# Antibody substitutions against a bacterial AtuA-like ferredoxin-fold protein

The binder covers a surface of the target, a bacterial AtuA-like ferredoxin-fold domain-containing protein, where a stretch rich in glycine and charged residues runs beside neighbouring strands, loops and a helix. The binder is an antibody Fv, and both of its chains reach this surface. All structures and effects described here come from computation, and none has been measured in an experiment.

Target: MEKIYLREIAHGRSGDKGNISNICVYARDERDYEFIKEFLTVEKVKQHFKDMVKGDITRYEVESLKGFNFVLKDALGGGATTSLRLDSLGKSMGSAMMRIEIDKEDYMNYRKGIKNEK

Starting design: VH: EVQLVESGGGLVQPGGSLRLSCAASGFRLVIENMNWVRQAPGKGLEWVGEIRNLLNGGTTHYAESVKGRFTISRDDSKNSLYLQMNSLKTEDTAVYYCAREKEYDDDDDDDDEDDDPWGQGTTVTVSS VL: DIVMTQTPLSLSVTPGQPASISCKSSQSLLSNLGRSQLNWVLQKPGQSPQRLIYEASFRVSGVPDRFSGSGSGTDFTLKISRVEAEDVGVYYCMQEFNGLTFGQGTKLEIK

Here is the predicted structure of the unmutated complex.
Amino acid sequence: MEKIYLREIAHGRSGDKGNISNICVYARDERDYEFIKEFLTVEKVKQHFKDMVKGDITRYEVESLKGFNFVLKDALGGGATTSLRLDSLGKSMGSAMMRIEIDKEDYMNYRKGIKNEK
Amino acid sequence: EVQLVESGGGLVQPGGSLRLSCAASGFRLVIENMNWVRQAPGKGLEWVGEIRNLLNGGTTHYAESVKGRFTISRDDSKNSLYLQMNSLKTEDTAVYYCAREKEYDDDDDDDDEDDDPWGQGTTVTVSS
Amino acid sequence: DIVMTQTPLSLSVTPGQPASISCKSSQSLLSNLGRSQLNWVLQKPGQSPQRLIYEASFRVSGVPDRFSGSGSGTDFTLKISRVEAEDVGVYYCMQEFNGLTFGQGTKLEIK
């Protein structure tokens, strides 16, 4: 009740299926781009994936598409270890990222704020 | 819900050109990895090429048999995928399908995310 | 580059009997997420292809449970526990690990 999932305001899509090296995130509503930009930091993403992401993560921002590309450098080990973690995170890295939780009040305050600026 | 409709096929002479279209509905094509697949008469399915989602650079990749002759593109405003075919050969005669690369996840209510139809295809005939 | 090899290339099956199709890939299809990027696709006569199985063993929604997939890495099997008349067509294994490539197809007929 007090939290919502990132998927409620964004779409996530893995870049390559066999050798996933990045995760693409699109805002569902363009007005939420700035909220996601402030919320979905590299640190938050790294914390969410924990030891599944062993290398650096770089976020690229593409405002014209209202989206982000998270590049994962040497992030994933193949085989059994990755498989065991994937069941708890979902079927793909894209869908796993969409399970990140947002404080619902923070999001609603954001939406309220942008209405007042218009 | 999810639909793909191919069009633009026809009869063309060797060396000619055609542009195929794939209209998508029920999802945003620009955020998906899309593929072209063909089937020559009496033969099996053959991959032609792909285009990756736009945030991932929108890069294209092709089968060796068509590399340099075929170009995949898309138009977000029309939610459409295209295959430009140049220098056509008789062995390019086939039914052409577009298909999206399915990424399955747990947030699916077993509706749109699991629904991955192919279109009806469009026929290209290359003969003199 | 990934070559998919299906056996047999043709099956003739009495209704109600089981069928089994093998698929081998020239390299591992195990993704860095630990899932095999192998699909089974059916093309019924006069129809477009349709996906039956994804990630080696998961049925697409609406596919009858008499279809089952197994295997990992390079060796995969599709089984139909009891073949029905509506199951006729050509079955393809298809990899999604790097690009897409198809096996040669297995034509299933009812005798």

Numbering is sequential along each chain and follows no antibody scheme. Binder residues are marked heavy or light, and unmarked residues belong to the target.

## 1. Heavy I31M

Heavy I31, in CDR-H1, rests against target Y26. Heavy I31M seems to diminish predicted affinity, so the starting design remains the running best. Methionine keeps Y26 and reaches L65, but the pose shifts and the salt bridge from heavy R52 to D16 is lost. The longer side chain may fit only by disturbing its neighbours.

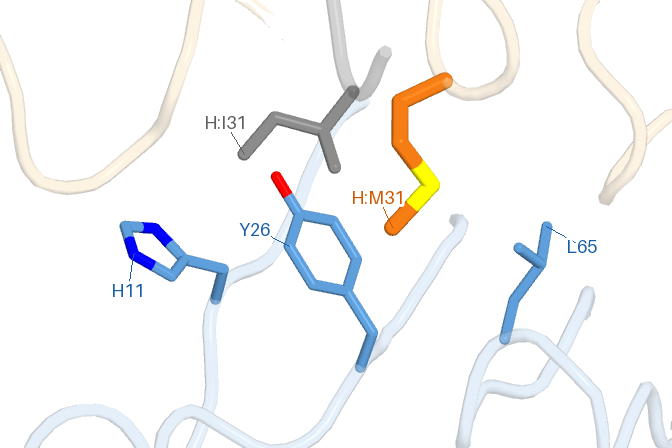
Heavy I31M beside H11, Y26 and L65, with the old side chain gray, the new one orange and target residues blue. These views use one predicted model apiece and draw its polar contacts as dashes; the text counts only contacts that most of the models share.

## 2. Heavy N56T and light N32Q

Heavy N56, in CDR-H2, hydrogen-bonds to N22. Light N32, in CDR-L1, bonds to the backbone of G18 and I20 and lies against N19, I20 and L76. With both substitutions in place, predicted binding rises, and the pair is carried forward.

Threonine only grazes N22, while glutamine bonds to the N19 backbone and stays against L76. The pose shifts, and heavy E101 gains a salt bridge to K17. The benefit may come from this reseating, and neither substitution can be credited alone.

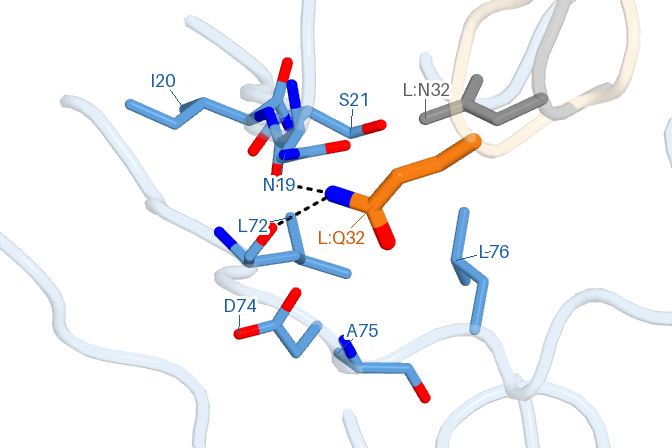
Light N32Q among target N19, I20, S21, L72, D74, A75 and L76.

## 3. Heavy I31L, heavy Y104W, light L33F and light F97Y

Heavy I31 touches Y26, and heavy Y104, in CDR-H3, meets S92 and the S14 backbone. Light L33 sits among D16, L76, L86 and M93, and light F97, in CDR-L3, covers G18. With these substitutions, the binder is predicted to bind more readily, and it becomes the running best.

Heavy W104 spreads across G12, R13, S92, G94 and S95, while light F33 lies among D16, S21, A75, L76 and M93. Heavy L31 and light Y97 add backbone hydrogen bonds to R13 and G18, respectively. Larger rings plausibly cover the small target residues better, though the contributions are not separated here.

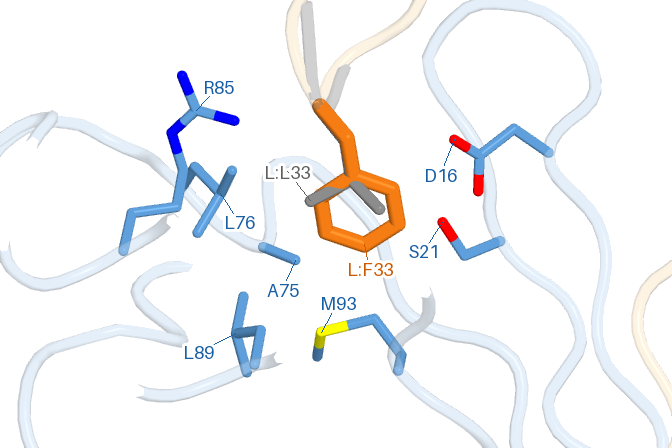
Light L33F with target D16, S21, A75, L76 and M93.

## 4. Heavy E32Y

Heavy E32, in CDR-H1, forms a salt bridge with R13. In the model, heavy E32Y seems to diminish affinity, and it is dropped. Tyrosine still hydrogen-bonds to R13 and leans on it, but a neutral ring probably cannot replace the charge pairing.

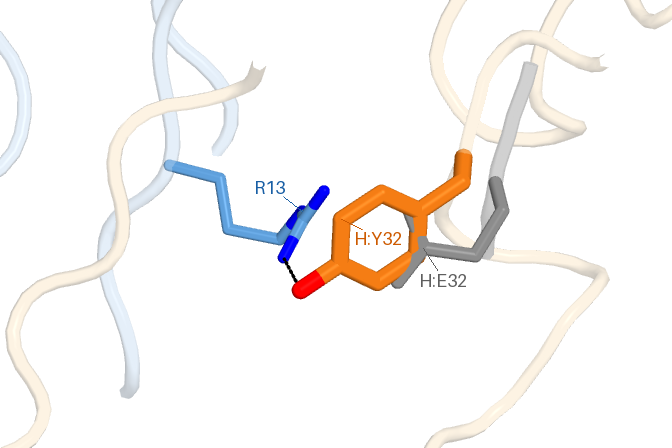
Heavy E32Y next to target R13.

## 5. Heavy R28L, heavy L31H, heavy D109Y and light Y97W

Heavy R28, in CDR-H1, brushes L65, and heavy D109, in CDR-H3, has no lasting contact. Heavy L31 meets R13 and Y26, and light Y97 covers G18. With the set in place, predicted binding falls, and none of it is kept.

Histidine and tryptophan preserve the old contacts, the latter adding N19, while the other new residues find no steady partner. Heavy W104 loses G12 and G94, which may account for part of the cost.

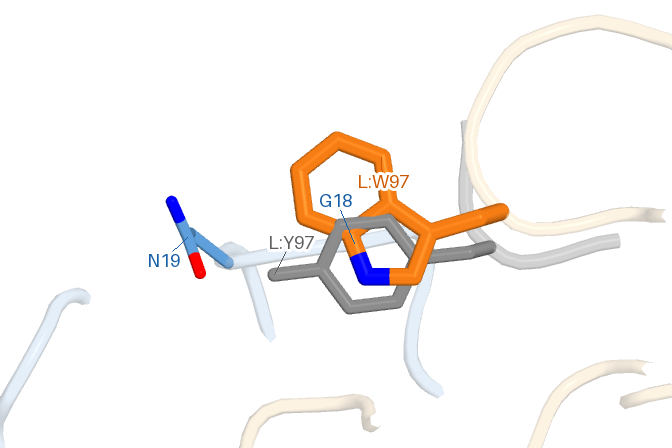
Light Y97W beside target G18 and N19.

## 6. Heavy W104F and light Y97F

Heavy W104 spans G12, R13, S92, G94 and S95, and light Y97 lies on G18. Carrying phenylalanine at both sites, the binder is expected to bind less readily, so the running best stands. Light F97 keeps the G18 contacts, but heavy F104 only skims K91 and S92 and loses the backbone bond to S14. Removing the tryptophan is therefore the likelier cause.

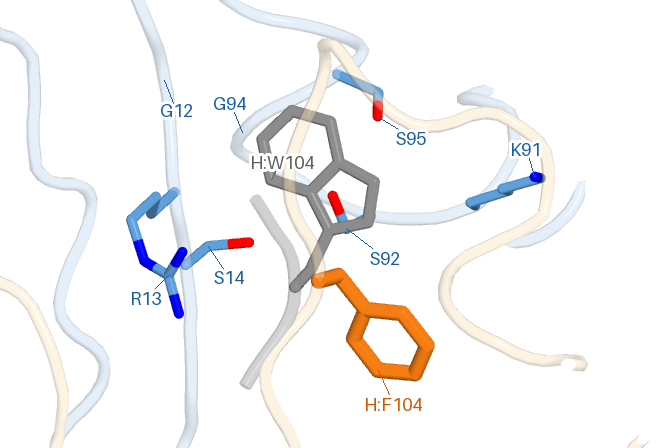
Heavy W104F with target G12, R13, S14, K91, S92, G94 and S95.

## 7. Heavy R28M

Heavy R28 makes only glancing contact with L65. Heavy R28M seems to lower computed affinity and is not kept. Methionine has no stable contact, and contacts elsewhere are both gained and lost. The local change does not explain the result.

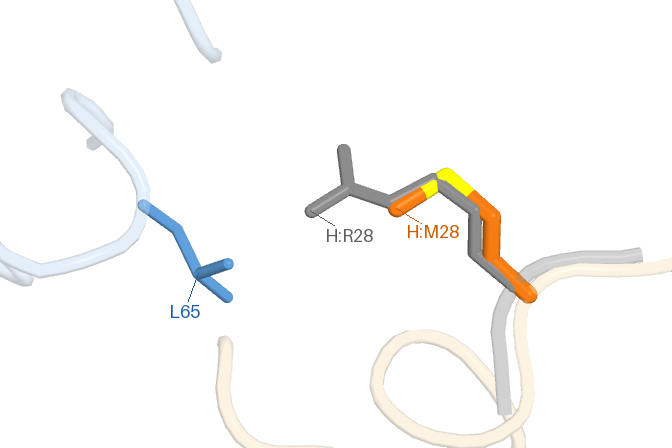
Heavy R28M and target L65.

## 8. Heavy W104S

Heavy W104 lies between the G12 strand and the helix that begins at G94. With heavy W104S in place, modelled binding falls, and tryptophan is retained. Serine scarcely reaches R13, S14 and S92, and the backbone bond to S14 disappears. This isolated change supports the idea that the site needs a broad side chain.

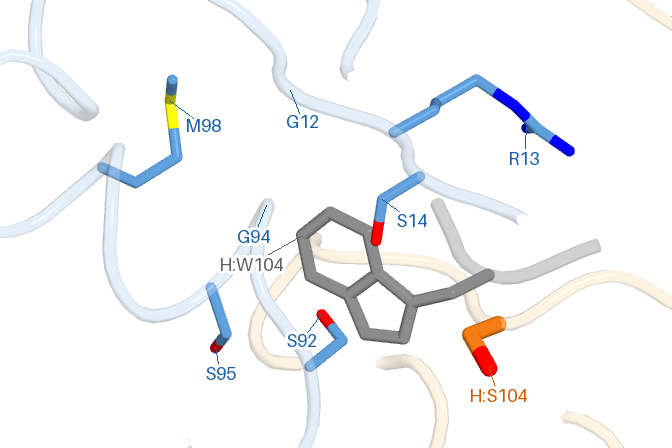
Heavy W104S with target G12, R13, S14, S92, G94, S95 and M98.

## 9. Heavy L55M, heavy E103N, heavy D105F and light F33W

Heavy L55, in CDR-H2, covers the hydrophobic patch of C24, Y26, V62 and L65. Heavy E103 and heavy D105 both pair with R13, and light F33 occupies the pocket by L76 and M93. So altered, the binder is predicted to bind about as before, and the running best is unchanged.

Methionine extends to G67, F68 and N69, and light W33 hydrogen-bonds to D16 and S21. The replaced acids take their R13 salt bridges with them, so gains and losses may cancel.

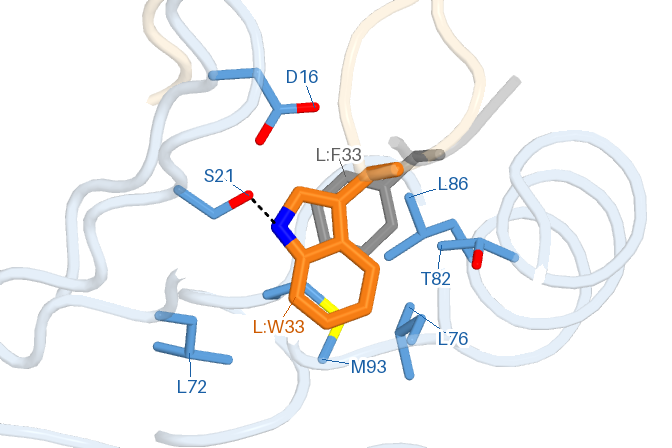
Light F33W among target D16, S21, L72, L76, T82, L86 and M93.

## 10. Heavy T56S, heavy E101D, light Q32L and light F33W

Heavy T56 touches N22, heavy E101 pairs with K17, and light F33 fills its pocket. In the running best, light Q32 hydrogen-bonds to S21 and the backbone of G18, L72, D74 and A75. Together these substitutions seem to diminish predicted affinity sharply, and all are discarded.

Aspartate keeps the K17 bridge, serine loosens from N22, and tryptophan reaches more of the pocket. Light L32 sits against S21, L72 and A75 without any of glutamine's hydrogen bonds. That lost network is the leading suspect, since light W33 is tolerated in trial 9.

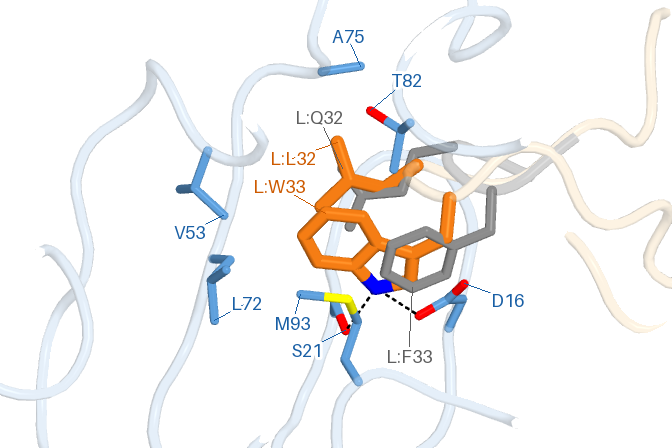
Light F33W and light Q32L with target D16, S21, V53, L72, A75, T82 and M93.

## 11. Heavy L55M, heavy D107V, heavy D114G and light Q37L

Heavy L55 rests on the patch around Y26, and light Q37, in CDR-L1, bonds to the D16 backbone. Heavy D107 and heavy D114, in CDR-H3, have no steady partners. With these substitutions in place, computed binding falls, and the set is not adopted.

Methionine gains G67, F68 and N69 but leaves Y26, and light L37 trades the hydrogen bond for contact with K17. Valine settles against G12, G94, S95 and M98, while glycine makes no lasting contact. The lost bond or a more flexible CDR-H3 could be responsible, but the trial cannot separate the causes.

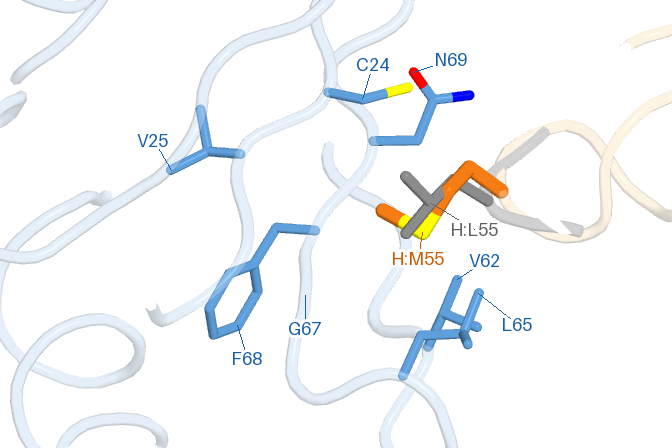
Heavy L55M with target C24, V62, L65, G67, F68 and N69.

## 12. Light G99R

Light G99, in CDR-L3, hydrogen-bonds to K17 through its backbone. Given arginine here, the binder is expected to bind much as before, and glycine stays. Arginine hardly touches K17, while heavy D107 gains a salt bridge to R7, which perhaps offsets the lost bond.

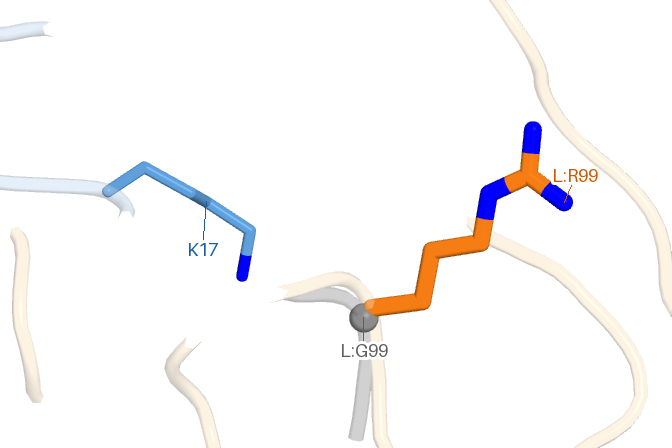
Light G99R near target K17.

## 13. Heavy T56N, heavy E103Y, heavy D105Q and light R35Y

Heavy T56 lies against N22, heavy E103 and heavy D105 pair with R13, and light R35, in CDR-L1, bonds to the K91 backbone. The combination seems to diminish modelled affinity and is set aside.

The pose shifts, leaving heavy N56 and heavy Y103 with only faint contacts. Heavy Q105 makes a backbone bond with S14, and light Y35 meets L86. Lost charge pairing at R13 probably contributes, here without the possible compensation seen in trial 9.

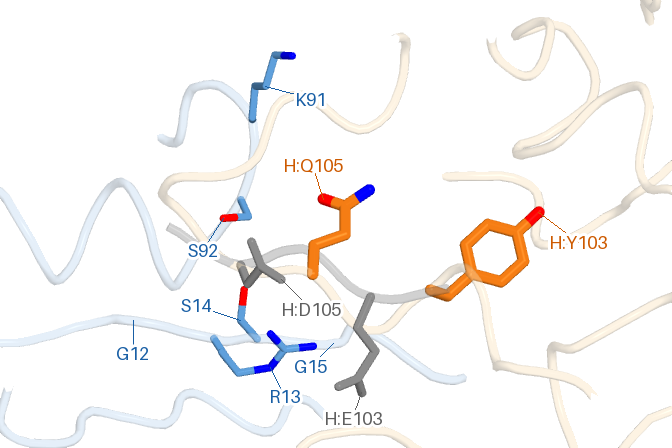
Heavy E103Y and heavy D105Q with target G12, R13, S14, G15, K91 and S92.

## 14. Heavy D107V

Heavy D107 has no stable contact in the running best. With heavy D107V alone in place, predicted binding rises, and this design becomes the running best.

Valine forms a backbone hydrogen bond with G12 and nestles against G12, G94, S95 and M98, while heavy W104 moves onto S14, G15 and N22. A compact nonpolar side chain likely suits this uncharged spot better than a carboxylate, which is costly to bury. The decline in trial 11 therefore probably arises from the accompanying substitutions.

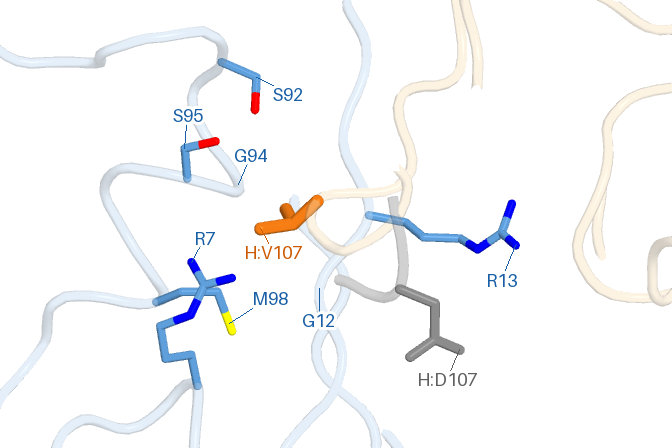
Heavy D107V, with the old binder laid onto the new pose, beside target R7, G12, G94, S95 and M98.

## 15. Light E55A

Light E55, in CDR-L2, forms a salt bridge with R85. With alanine there, the binder is predicted to bind about as readily, and glutamate is kept. The bridge disappears, as does one between heavy D108 and R7. These pairs may add little, possibly because water competes for them.

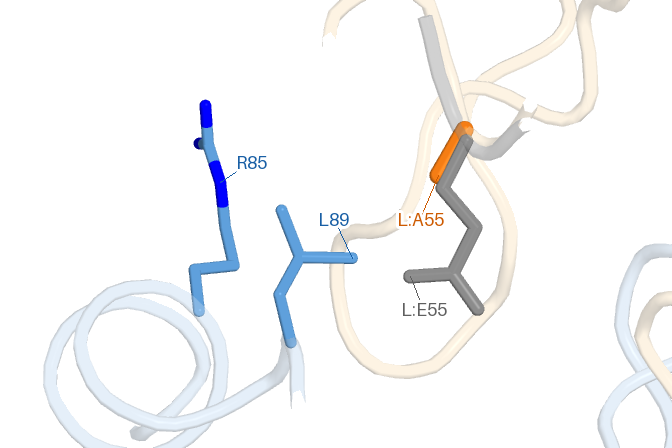
Light E55A with target R85 and L89.

## 16. Heavy R52D and light F33Y

Heavy R52, in CDR-H2, sits near the like charge of K17, and light F33 contacts D16, S21, L72, A75, L76 and M93. The pair seems to diminish predicted affinity greatly and is rejected.

Aspartate finds no steady partner, despite its opposite charge to K17. Tyrosine touches only L86 and M93, and neighbouring light Q32 loses contacts with G18 and N19. The pocket may accommodate the added hydroxyl poorly, although a cost from heavy R52D cannot be excluded.

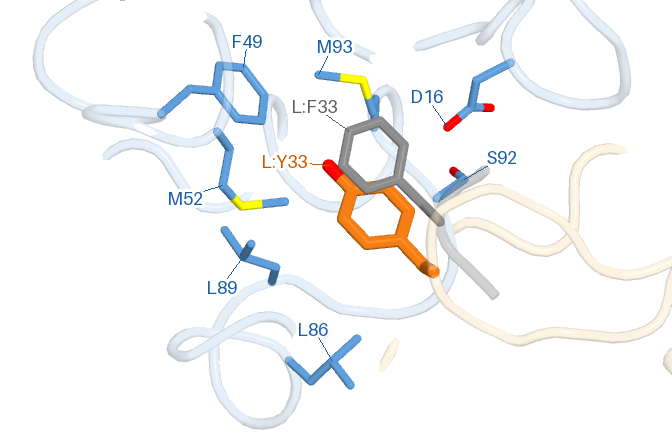
Light F33Y, with the old binder laid onto the new pose, beside target D16, F49, M52, L86 and M93.

## The resulting design

The overall best is the design from trial 14, which is predicted to bind far better than the start. It carries heavy I31L, heavy N56T, heavy Y104W, heavy D107V, light N32Q, light L33F and light F97Y.

Final design: VH: EVQLVESGGGLVQPGGSLRLSCAASGFRLVLENMNWVRQAPGKGLEWVGEIRNLLTGGTTHYAESVKGRFTISRDDSKNSLYLQMNSLKTEDTAVYYCAREKEWDDVDDDDDEDDDPWGQGTTVTVSS VL: DIVMTQTPLSLSVTPGQPASISCKSSQSLLSQFGRSQLNWVLQKPGQSPQRLIYEASFRVSGVPDRFSGSGSGTDFTLKISRVEAEDVGVYYCMQEYNGLTFGQGTKLEIK

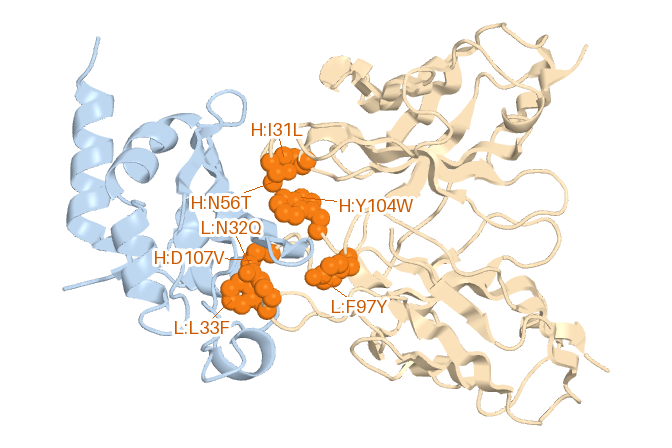
The whole final complex, with the target pale blue, the binder pale orange and side chains that differ from the start as orange spheres.

## What this target wants from a binder

The predictions favor nonpolar cover over the glycine-rich strand and the adjacent helix. Tryptophan at heavy 104 lies along R13 to G15, and valine at heavy 107 fits against G12, G94, S95 and M98. They also favor an acid at heavy 32 to pair with R13. Each of these preferences is supported by a single substitution.

Evidence from combined substitutions favors glutamine at light 32, bonding to S21 and the backbone around L72 to A75, and phenylalanine at light 33 in the pocket by L76 and M93, where tryptophan may also fit. The modelled interface further rests on leucines at heavy 31 and heavy 55 against Y26, an acid at heavy 101 for K17, and an aromatic ring at light 97 over G18.

The predictions argue against shrinking heavy 104, replacing the heavy 32 acid with tyrosine, or placing methionine at heavy 28 or heavy 31. The largest predicted losses come with sets containing leucine at light 32, or tyrosine at light 33 together with aspartate at heavy 52. Charge pairs are best judged individually, since the bridge from heavy E32 to R13 appears to matter while that from light E55 to R85 appears dispensable.